# Design review: an antibody Fv against ribosomal protein mL53

Target, large ribosomal subunit protein mL53 of Schizosaccharomyces pombe: MIFGYINKLSILNVNPFSKASQSAKLLLAVASKETSNSLYGLNLITSLASKDTNSKPSVEVVYKDGKKLTVDPTKMNIGRLTELIDDYSKTLKFKEMMQK

Starting Fv: VH: EVQLVESGGGLVQPGGSLRLSCAASGFTFSDFSMNWVRQAPGKGLEWVGEIRNDGAKYTTHYAESVKGRFTISRDDSKNSLYLQMNSLKTEDTAVYYCARLDDGPYSDDDPPDDENPWGQGTTVTVSS VL: DIVMTQTPLSLSVTPGQPASISCKSSQSLILYGLVTYLNWVLQKPGQSPQRLIYEASKRDSGVPDRFSGSGSGTDFTLKISRVEAEDVGVYYCMQTLKRTTFGQGTKLEIK

Here is the predicted structure of the unmutated complex.
């Protein structure tokens, strides 16, 4: 997964006991490992599902150029979720390479 | 209960066109990526392409052997998957299946991971 | 594309005996060290394909426990502990990490 072009990653309303949160939980695991093992540049925001709400998990990405992507993690597996997020990071990587 | 039913197969000449349909029932069709897979007579399975769900912006991908000739589409309001085949070749002769191949989406209510359905197939013959 | 190579391409097995099918992928099928995108599919004679195993080792609902999948990375195995007459057909390994690809198929027959 490409984190170098992401400014903020929000993984919200995660229920650790729900299958519907599976892709969100896996994304959190991938992102948490990155923030522990690399230079800080990723603002990782997470929250647990509240017992008082029926909120679905959600994923929001803010890229370094300010573009925002909102994704419903209940609608795809982790491979498809990260591919969707990486698609825009790849365009930013290409632009950066062309400037050098 | 969960069903995929292909239709639209037939005999067509090389260079011709054909449109296949797949009717889905027994699951929330709009939640799933859908695939076309084909099997030539006496041969193994060959992936043709996919179309992803609305959440993944209906992105499509194709095998190189069909890219530029085949178009996958879907109509979530009709629970239907389509394959438009143009510029048909004799090598396209096969049984065509629609299928759910991806693991997920996930649900607490129904275990979507207990079924990954394939249709019965529809036969396309490309011959002069 | 990820190339999937199955061995053997054909098996003839006495009922009640074990069977084993190998599948090798040209690239690792483990994503982030978390999820393995390897499936086993059976096509019985005259029928459509059906998935037996997903994530390398997890059985689909209704699949008998005599079927087991194992392996990691690039090397995978499907085992049938005691072959029954109903197990006849062609077995495919299939990856969904990238553009879906299948192995060549292994035809299982009863002696």
């Amino acid at each position: 997964m490409i984190f170098g072009y992401i400014n903020k990653l929000s993984i919200l309303n995660v229920n650790p006991f729900s299958k519907a949160s599976q892709s969100a939980k896996l994304l959190l695991a991938v992102a948490s490992k990155e923030t522990s093992n690399s230079l800080y540049g990723l603002n990782l925001i997470t929250s647990l599902a509240s017992k008082d709400t029926n909120s679905k998990p959600s994923v929001e990405v803010v890229y370094k150029d300010g573009k925002k992507l909102t994704v419903d993690p209940t609608k795809m597996n982790i491979g498809r979720l990260t591919e969707l997020i990486d698609d825009y990071s790849k365009t930013l990587k290409f632009k950066e390479m062309m400037q050098k | 209960e969960v069903q995929l039913v292909e239709s639209g197969g037939g005999l067509v000449q090389p260079g011709g066109s054909l449109r296949l349909s797949c009717a889905a029932s027994g699951f929330t069709f709009s939640d799933f990526s859908m695939n076309w897979v084909r099997q030539a007579p006496g041969k193994g399975l060959e992936w043709v392409g996919e179309i992803r769900n609305d959440g993944a912006k209906y992105t499509t991908h194709y095998a190189e052997s069909v890219k530029g000739r085949f178009t996958i589409s879907r109509d979530d309001s009709k629970n239907s998957l389509y394959l438009q085949m143009n510029s048909l070749k004799t090598e396209d002769t096969a049984v065509y299946y629609c299928a759910r191949l991806d693991d997920g989406p996930y649900s607490d209510d129904d275990p979507p991971d207990d079924e990954n359905p394939w249709g019965q197939g529809t036969t396309v013959t490309v011959s002069s | 594309d990820i190339v999937m190579t199955q061995t053997p391409l054909s098996l003839s097995v006495t009922p009640g005996q074990p069977a084993s099918i190998s599948c090798k992928s040209s690239q690792s099928l483990i994503l982030y060290g978390l999820v393995t995108y390897l499936n086993w599919v059976l096509q019985k004679p005259g029928q459509s394909p059906q998935r037996l195993i997903y994530e390398a080792s997890k059985r689909d609902s209704g699949v008998p426990d005599r079927f087991s999948g194992s392996g990691s990375g690039t090397d995978f195995t499907l085992k049938i502990s005691r072959v029954e007459a109903e197990d006849v057909g062609v077995y495919y390994c299939m990856q969904t990490l990238k553009r879906t690809t299948f192995g060549q198929g292994t035809k299982l027959e009863i002696k």

The site centred on target residues 72 to 84, where charged K75, R80 and E83 lay among polar N77 and hydrophobic M76, I78 and L84. It extended to M1, the loop at S18 and K19, and the helix bearing Q22, L26 and V30. Binder residues are prefixed VH or VL here, and unprefixed residues belong to the target. Numbering is sequential along each chain.

All structures and binding outcomes below came from computation, and none was measured. Each trial was compared with the baseline, the best design up to that point.

## The heavy-chain loops

Trial 1 made VH A56L in CDR-H2, where alanine had only grazed M76 and L84. The modelled interface improved, and the edit entered the baseline. Leucine rested against M76 and R80, while VH R52 lost its packing against R80. The longer nonpolar side chain probably filled space that alanine could not reach.

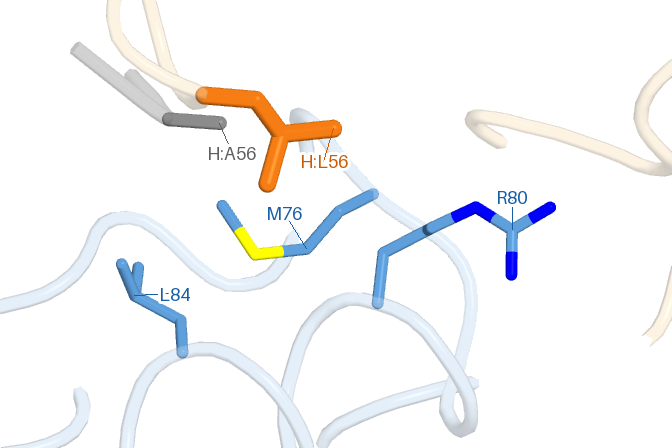
VH A56L beside M76, R80 and L84, with the old side chain in gray, the new one in orange and target residues in blue. Each close-up shows one of several predicted models, with close polar atoms joined by dashes; some don't hold up in repeat predictions, and the text doesn't count them.

Trial 2 reversed a charge in CDR-H1 with VH D31K, replacing an aspartate that formed a salt bridge with K75. Predicted binding was about the same, so the baseline stood. Lysine merely brushed T74 and K75, but VH D54 took up a salt bridge with K75, which may have offset the loss.

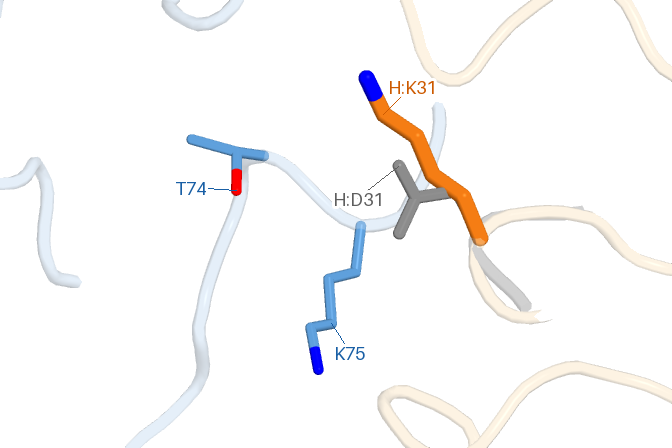
VH D31K with target residues T74 and K75.

In trial 3, VH P105Y replaced a CDR-H3 proline lying against K75. The design ranked about level with the baseline and was not kept. Tyrosine also met K75. The backbones of VH G104 and VH Y106 gained hydrogen bonds to those of M76 and T74, respectively, while VH D103 lost its bond to N77. The loop seemed to have exchanged one workable arrangement for another.

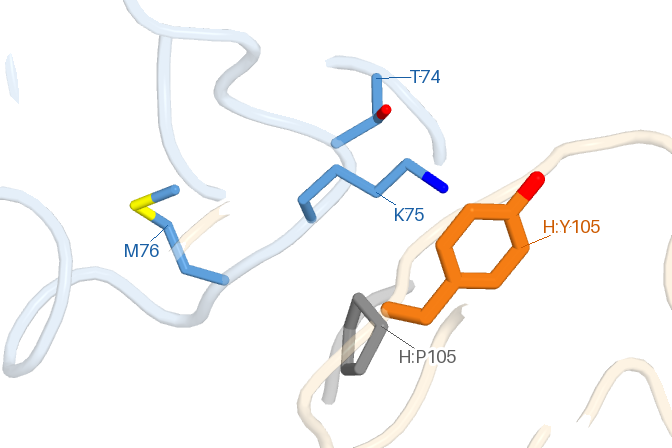
VH P105Y near target residues T74, K75 and M76.

Trial 4, VH Y106W, enlarged the neighbouring aromatic residue, which touched K19 and Q22. Predicted affinity hardly moved, and tyrosine stayed. Tryptophan kept those partners and reached N77, which also gained a hydrogen bond with VH D102. Either ring apparently fitted, and the added contacts brought no evident advantage.

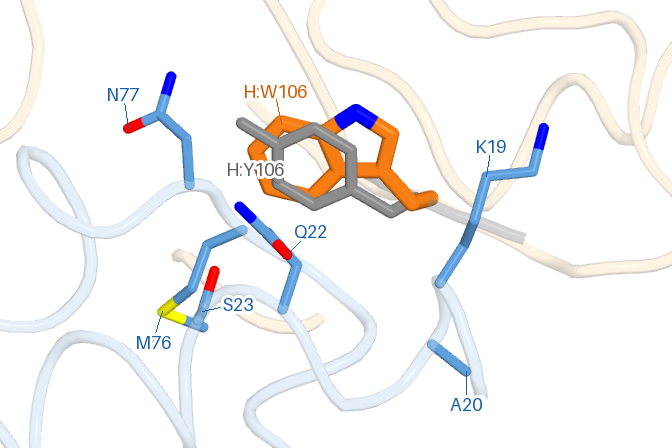
VH Y106W among target residues K19, Q22, M76 and N77.

## The surface from M76 to L84

Trial 5 removed a hydroxyl from CDR-L1 with VL Y37F. The tyrosine had leaned on N77 and hydrogen-bonded to both N77 and the G79 backbone. Predicted binding was stronger, and the edit was carried forward. Phenylalanine retained the contact with N77 without those bonds. A hydroxyl must shed water to enter an interface, and here its bonds may not have repaid that cost.

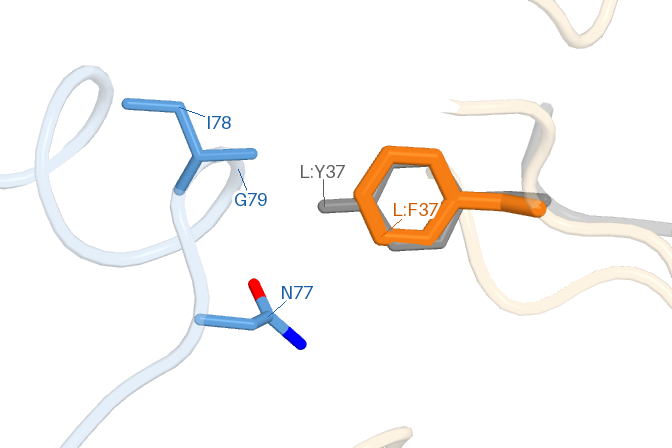
VL Y37F with target residues N77, I78 and G79.

Trial 6 tested VH L56Y, at a leucine that by then contacted M76, R80 and L84. The design ranked lower, so leucine remained. Tyrosine reached the same residues and added a hydrogen bond to the R80 backbone. Elsewhere, however, VH N53 and VH P105 lost their contacts with K75, and VH D103 lost its bond to N77. The bulkier ring may have fitted only by disturbing its neighbours.

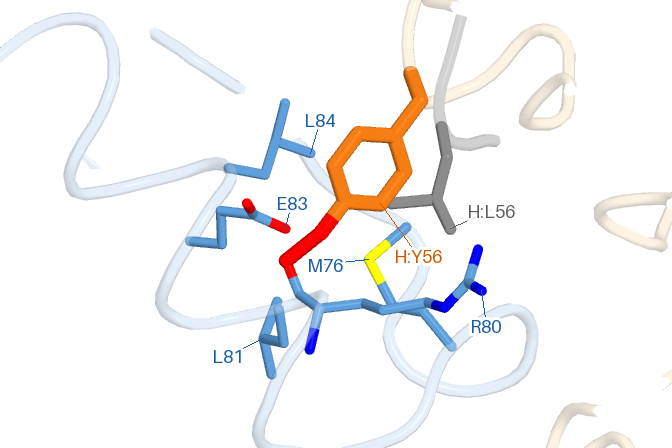
VH L56Y beside target residues M76, R80, E83 and L84.

## Around K75 and R80

Trial 7 combined VH D31Y + VH G55D + VL L29V + VL T100P. VH D31 had touched K75 and formed a salt bridge with it, VH G55 had skimmed M76 and L84, and neither VL residue had a steady target contact. Predicted affinity increased slightly, and all four edits joined the baseline.

VH Y31 lay against K75, while VH D55 in CDR-H2 touched that lysine and supplied the salt bridge, despite sitting near the like-charged D72. The new VL residues also lacked steady contacts. Aromatic packing plus a relocated acid plausibly suited lysine's long stem and charged tip, but no single edit could be credited.

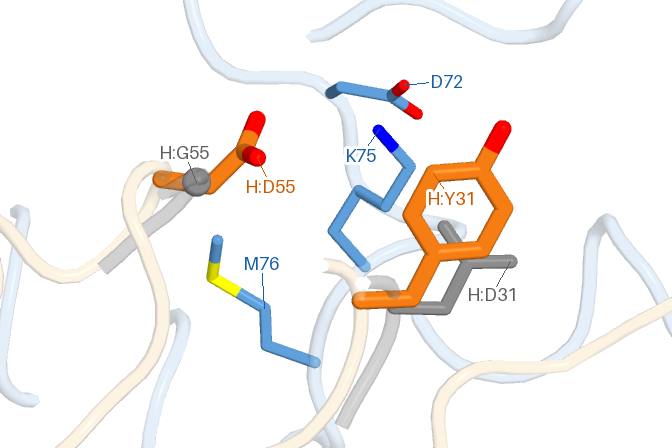
VH G55D + VH D31Y around target residues D72, K75 and M76.

Trial 8 introduced VH R52N in CDR-H2. The arginine had formed a salt bridge with E83 while lying close to the positive R80. The modelled interface deteriorated, and the edit was dropped. Asparagine hydrogen-bonded to R80, and VH E50 gained a salt bridge there, but the link to E83 was gone and VH L56 no longer met L84. Reaching E83 was probably worth more than relieving the repulsion.

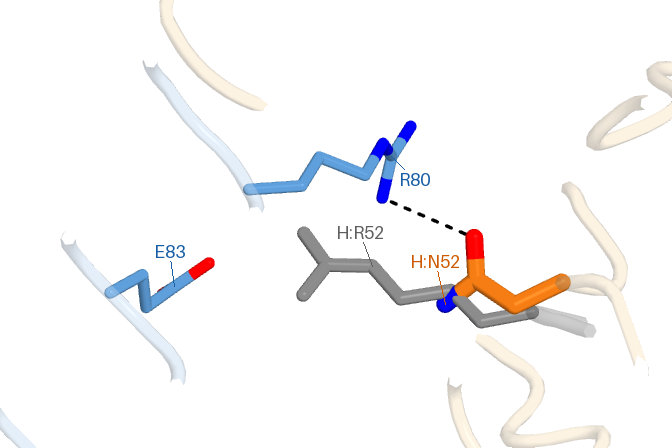
VH R52N with target residues R80 and E83.

In trial 9, VL T96Y changed a CDR-L3 residue whose backbone hydrogen-bonded to R80. The ranking was essentially unchanged, as was the baseline. Tyrosine preserved that bond, with some contacts traded elsewhere. An interaction made through the main chain presumably depended little on the side chain.

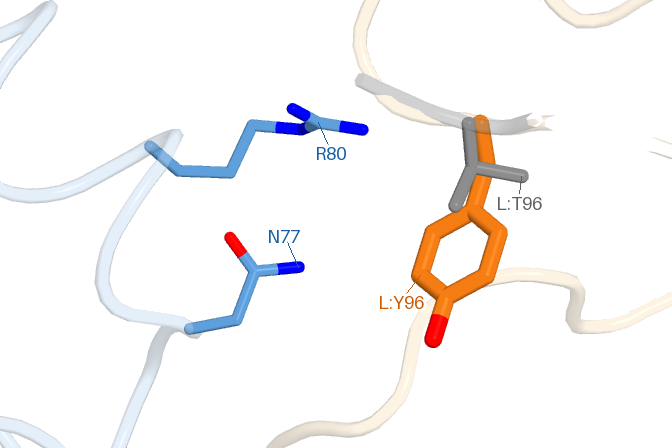
VL T96Y near target residues N77 and R80.

## The CDR-H2 and CDR-L1 contacts

Trial 10 made VH K57I at a CDR-H2 position with no persistent target contact. The edit was expected neither to help nor to hurt, and was not retained. Isoleucine only just reached L84, probably too lightly to bury much hydrophobic surface.

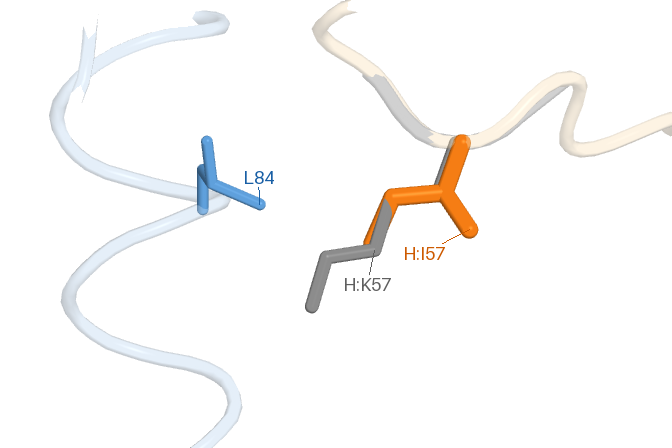
VH K57I with target residue L84.

Trial 11 applied VH L56P + VH S107D + VL F37Y + VL K98R. VH L56 had rested on M76, R80 and L84, and VL F37 on N77, while VH S107 and VL K98 had glancing contacts with K19 and R80, respectively. Predicted binding was far weaker, and the set was discarded.

The Fv shifted on the target. VH P56 kept only a faint contact with L84, VH D107 still grazed K19, VL Y37 hydrogen-bonded to the G79 backbone, and VL R98 had no steady partner. VH Y31 and VH N53 lost their hold on K75. Removing the previously favored leucine and phenylalanine likely contributed, and proline may have distorted CDR-H2, though the effects could not be separated.

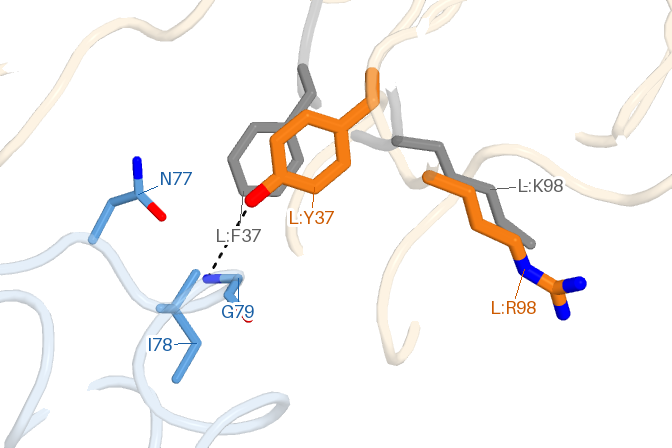
VL F37Y + VL K98R with target residues N77, I78 and G79.

Trial 12, VL F37S, put a small polar residue in place of the ring against N77. Predicted affinity decreased, so phenylalanine stayed. Serine made no lasting target contact, and VH Y31 and VH N53 again parted from K75. Together with trial 5, this suggested that the position benefited from a ring's bulk, preferably without a hydroxyl.

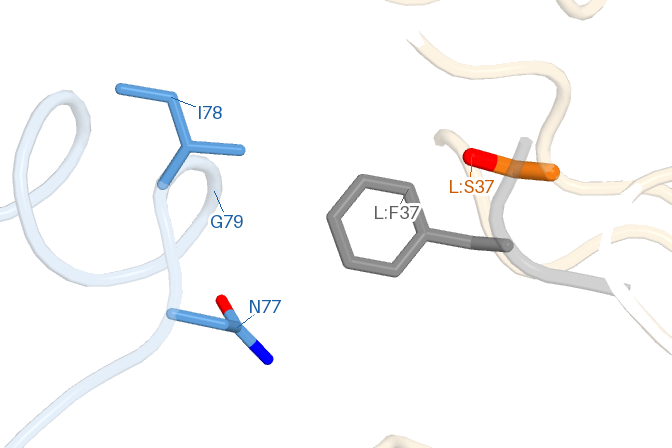
VL F37S beside target residues N77, I78 and G79.

Trial 13 exchanged isomers with VL L34I, where the CDR-L1 leucine touched L26. The design ranked about the same, and the baseline was kept. Isoleucine also contacted L26, so this hydrophobic patch seemed to accept either branching pattern.

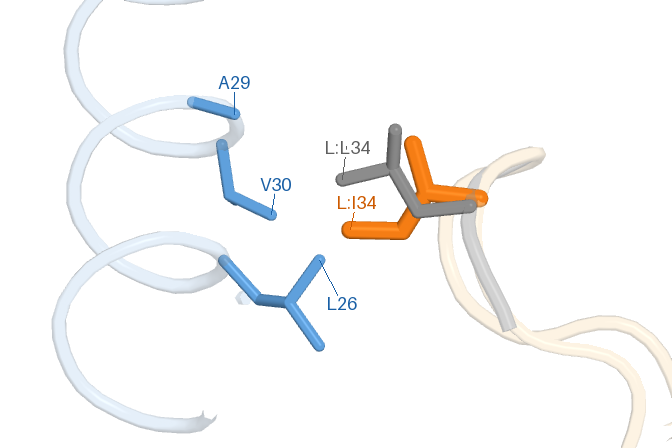
VL L34I facing target residues L26, A29 and V30.

## CDR-H3 and its neighbours

Trial 14 made VH D103L, at an aspartate that hydrogen-bonded to N77 through its backbone. Predicted binding showed no clear change, and the edit was left out. Leucine made the same bond, suggesting that the acidic side chain was dispensable.

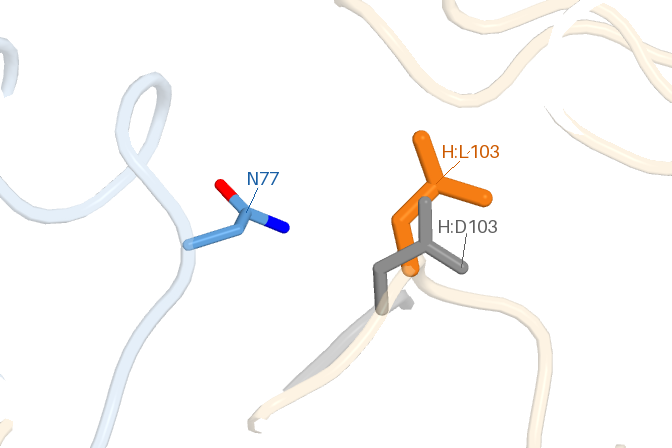
VH D103L with target residue N77.

Trial 15 combined VH D55H + VH D102A + VH D103T + VH P105L. VH D55 and VH D102 had formed salt bridges with K75 and R80, respectively, the VH D103 backbone had bonded to N77, and VH P105 had touched K75. The modelled interface deteriorated sharply, and none of the edits was kept.

VH H55 met K75 without a salt bridge, VH A102 and VH T103 had no steady contacts, and VH L105 lay against M76 and N77. A new salt bridge from VH D109 to target K56 did not compensate. Losing the charge pairs at K75 and R80 was a plausible cause, although these edits were not tested singly.

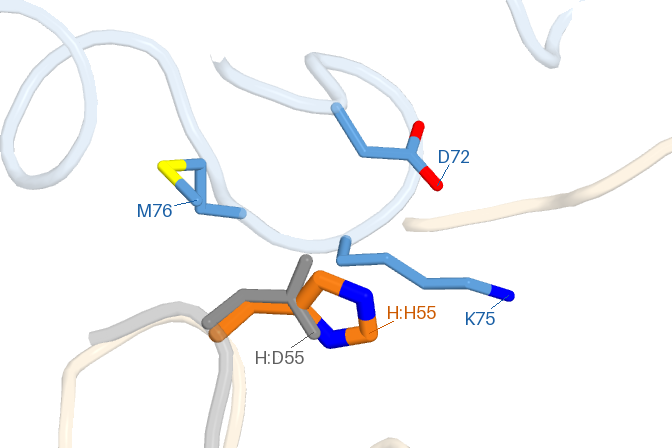
VH D55H near target residues D72, K75 and M76.

Trial 16 brought together VH Y31Q + VH Y106H + VH D108Q + VL T96W. VH Y31 had contacted K75, and VH Y106 had touched Q22 and N77 while making a backbone hydrogen bond with T74. VH D108 had bonded to S18 and the K19 backbone, and the VL T96 backbone to R80. The design ranked far lower, leaving the baseline in place.

VH Q31 still met K75, and VL W96 kept the R80 bond while reaching N77. VH H106 moved to K75 and M76, and VH Q108 held S18 and touched A20 but lost K19. The salt bridge from VH D55 to K75 also disappeared. A rearranged CDR-H3 may have been responsible, but the contacts did not single out an edit.

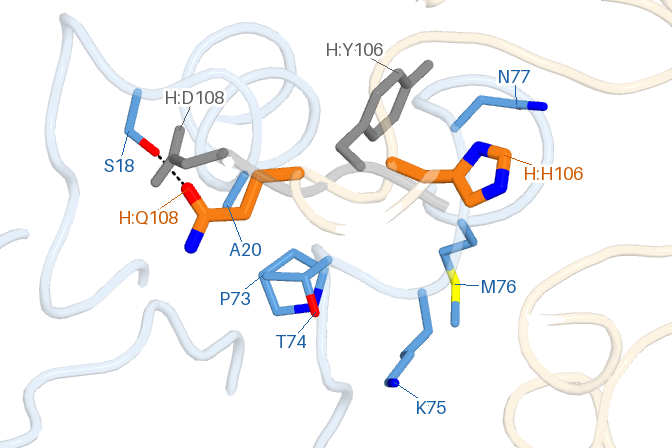
VH Y106H + VH D108Q with target residues S18, A20 and P73 through N77.

## The whole interface

The best design was the one from trial 7, carrying VH D31Y + VH G55D + VH A56L + VL L29V + VL Y37F + VL T100P. It ranked far higher than the starting Fv, and its interface was predicted with confidence.

Final sequence: VH: EVQLVESGGGLVQPGGSLRLSCAASGFTFSYFSMNWVRQAPGKGLEWVGEIRNDDLKYTTHYAESVKGRFTISRDDSKNSLYLQMNSLKTEDTAVYYCARLDDGPYSDDDPPDDENPWGQGTTVTVSS VL: DIVMTQTPLSLSVTPGQPASISCKSSQSVILYGLVTFLNWVLQKPGQSPQRLIYEASKRDSGVPDRFSGSGSGTDFTLKISRVEAEDVGVYYCMQTLKRPTFGQGTKLEIK

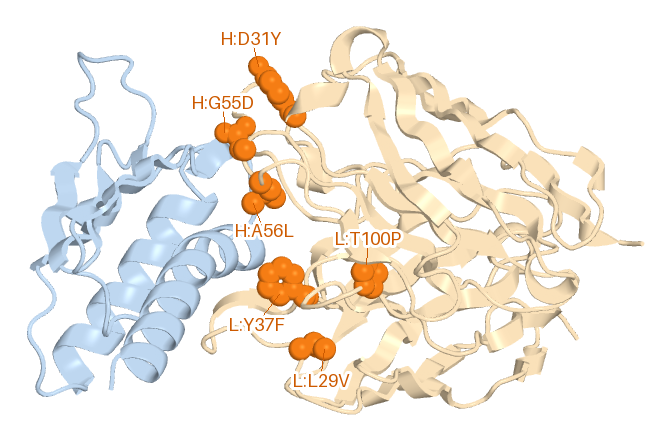
The final complex, with the target in pale blue, the binder in pale orange and side chains that differ from the start as orange spheres.

The predictions most clearly favored a medium-sized aliphatic residue at VH 56, against M76, R80 and L84, and a nonpolar ring at VL 37, against N77. Leucine outranked alanine and tyrosine at the former, and phenylalanine outranked tyrosine and serine at the latter. They also favored arginine at VH 52, within reach of E83. Acids at VH 55 for K75 and VH 102 for R80, tyrosine at VH 31, a large aromatic at VH 106 and aspartate at VH 108 had support only from grouped edits. VL Y32, against M1, V30 and T82, was never varied.

Single edits at VH 57, VH 103, VH 105, VL 34 and VL 96 made little predicted difference. The models argued against shrinking or enlarging VH L56 or VL F37, and against giving up the salt bridges to K75, R80 and E83 without an equivalent replacement. Extra hydrogen bonds alone were a poor guide to predicted affinity at this site.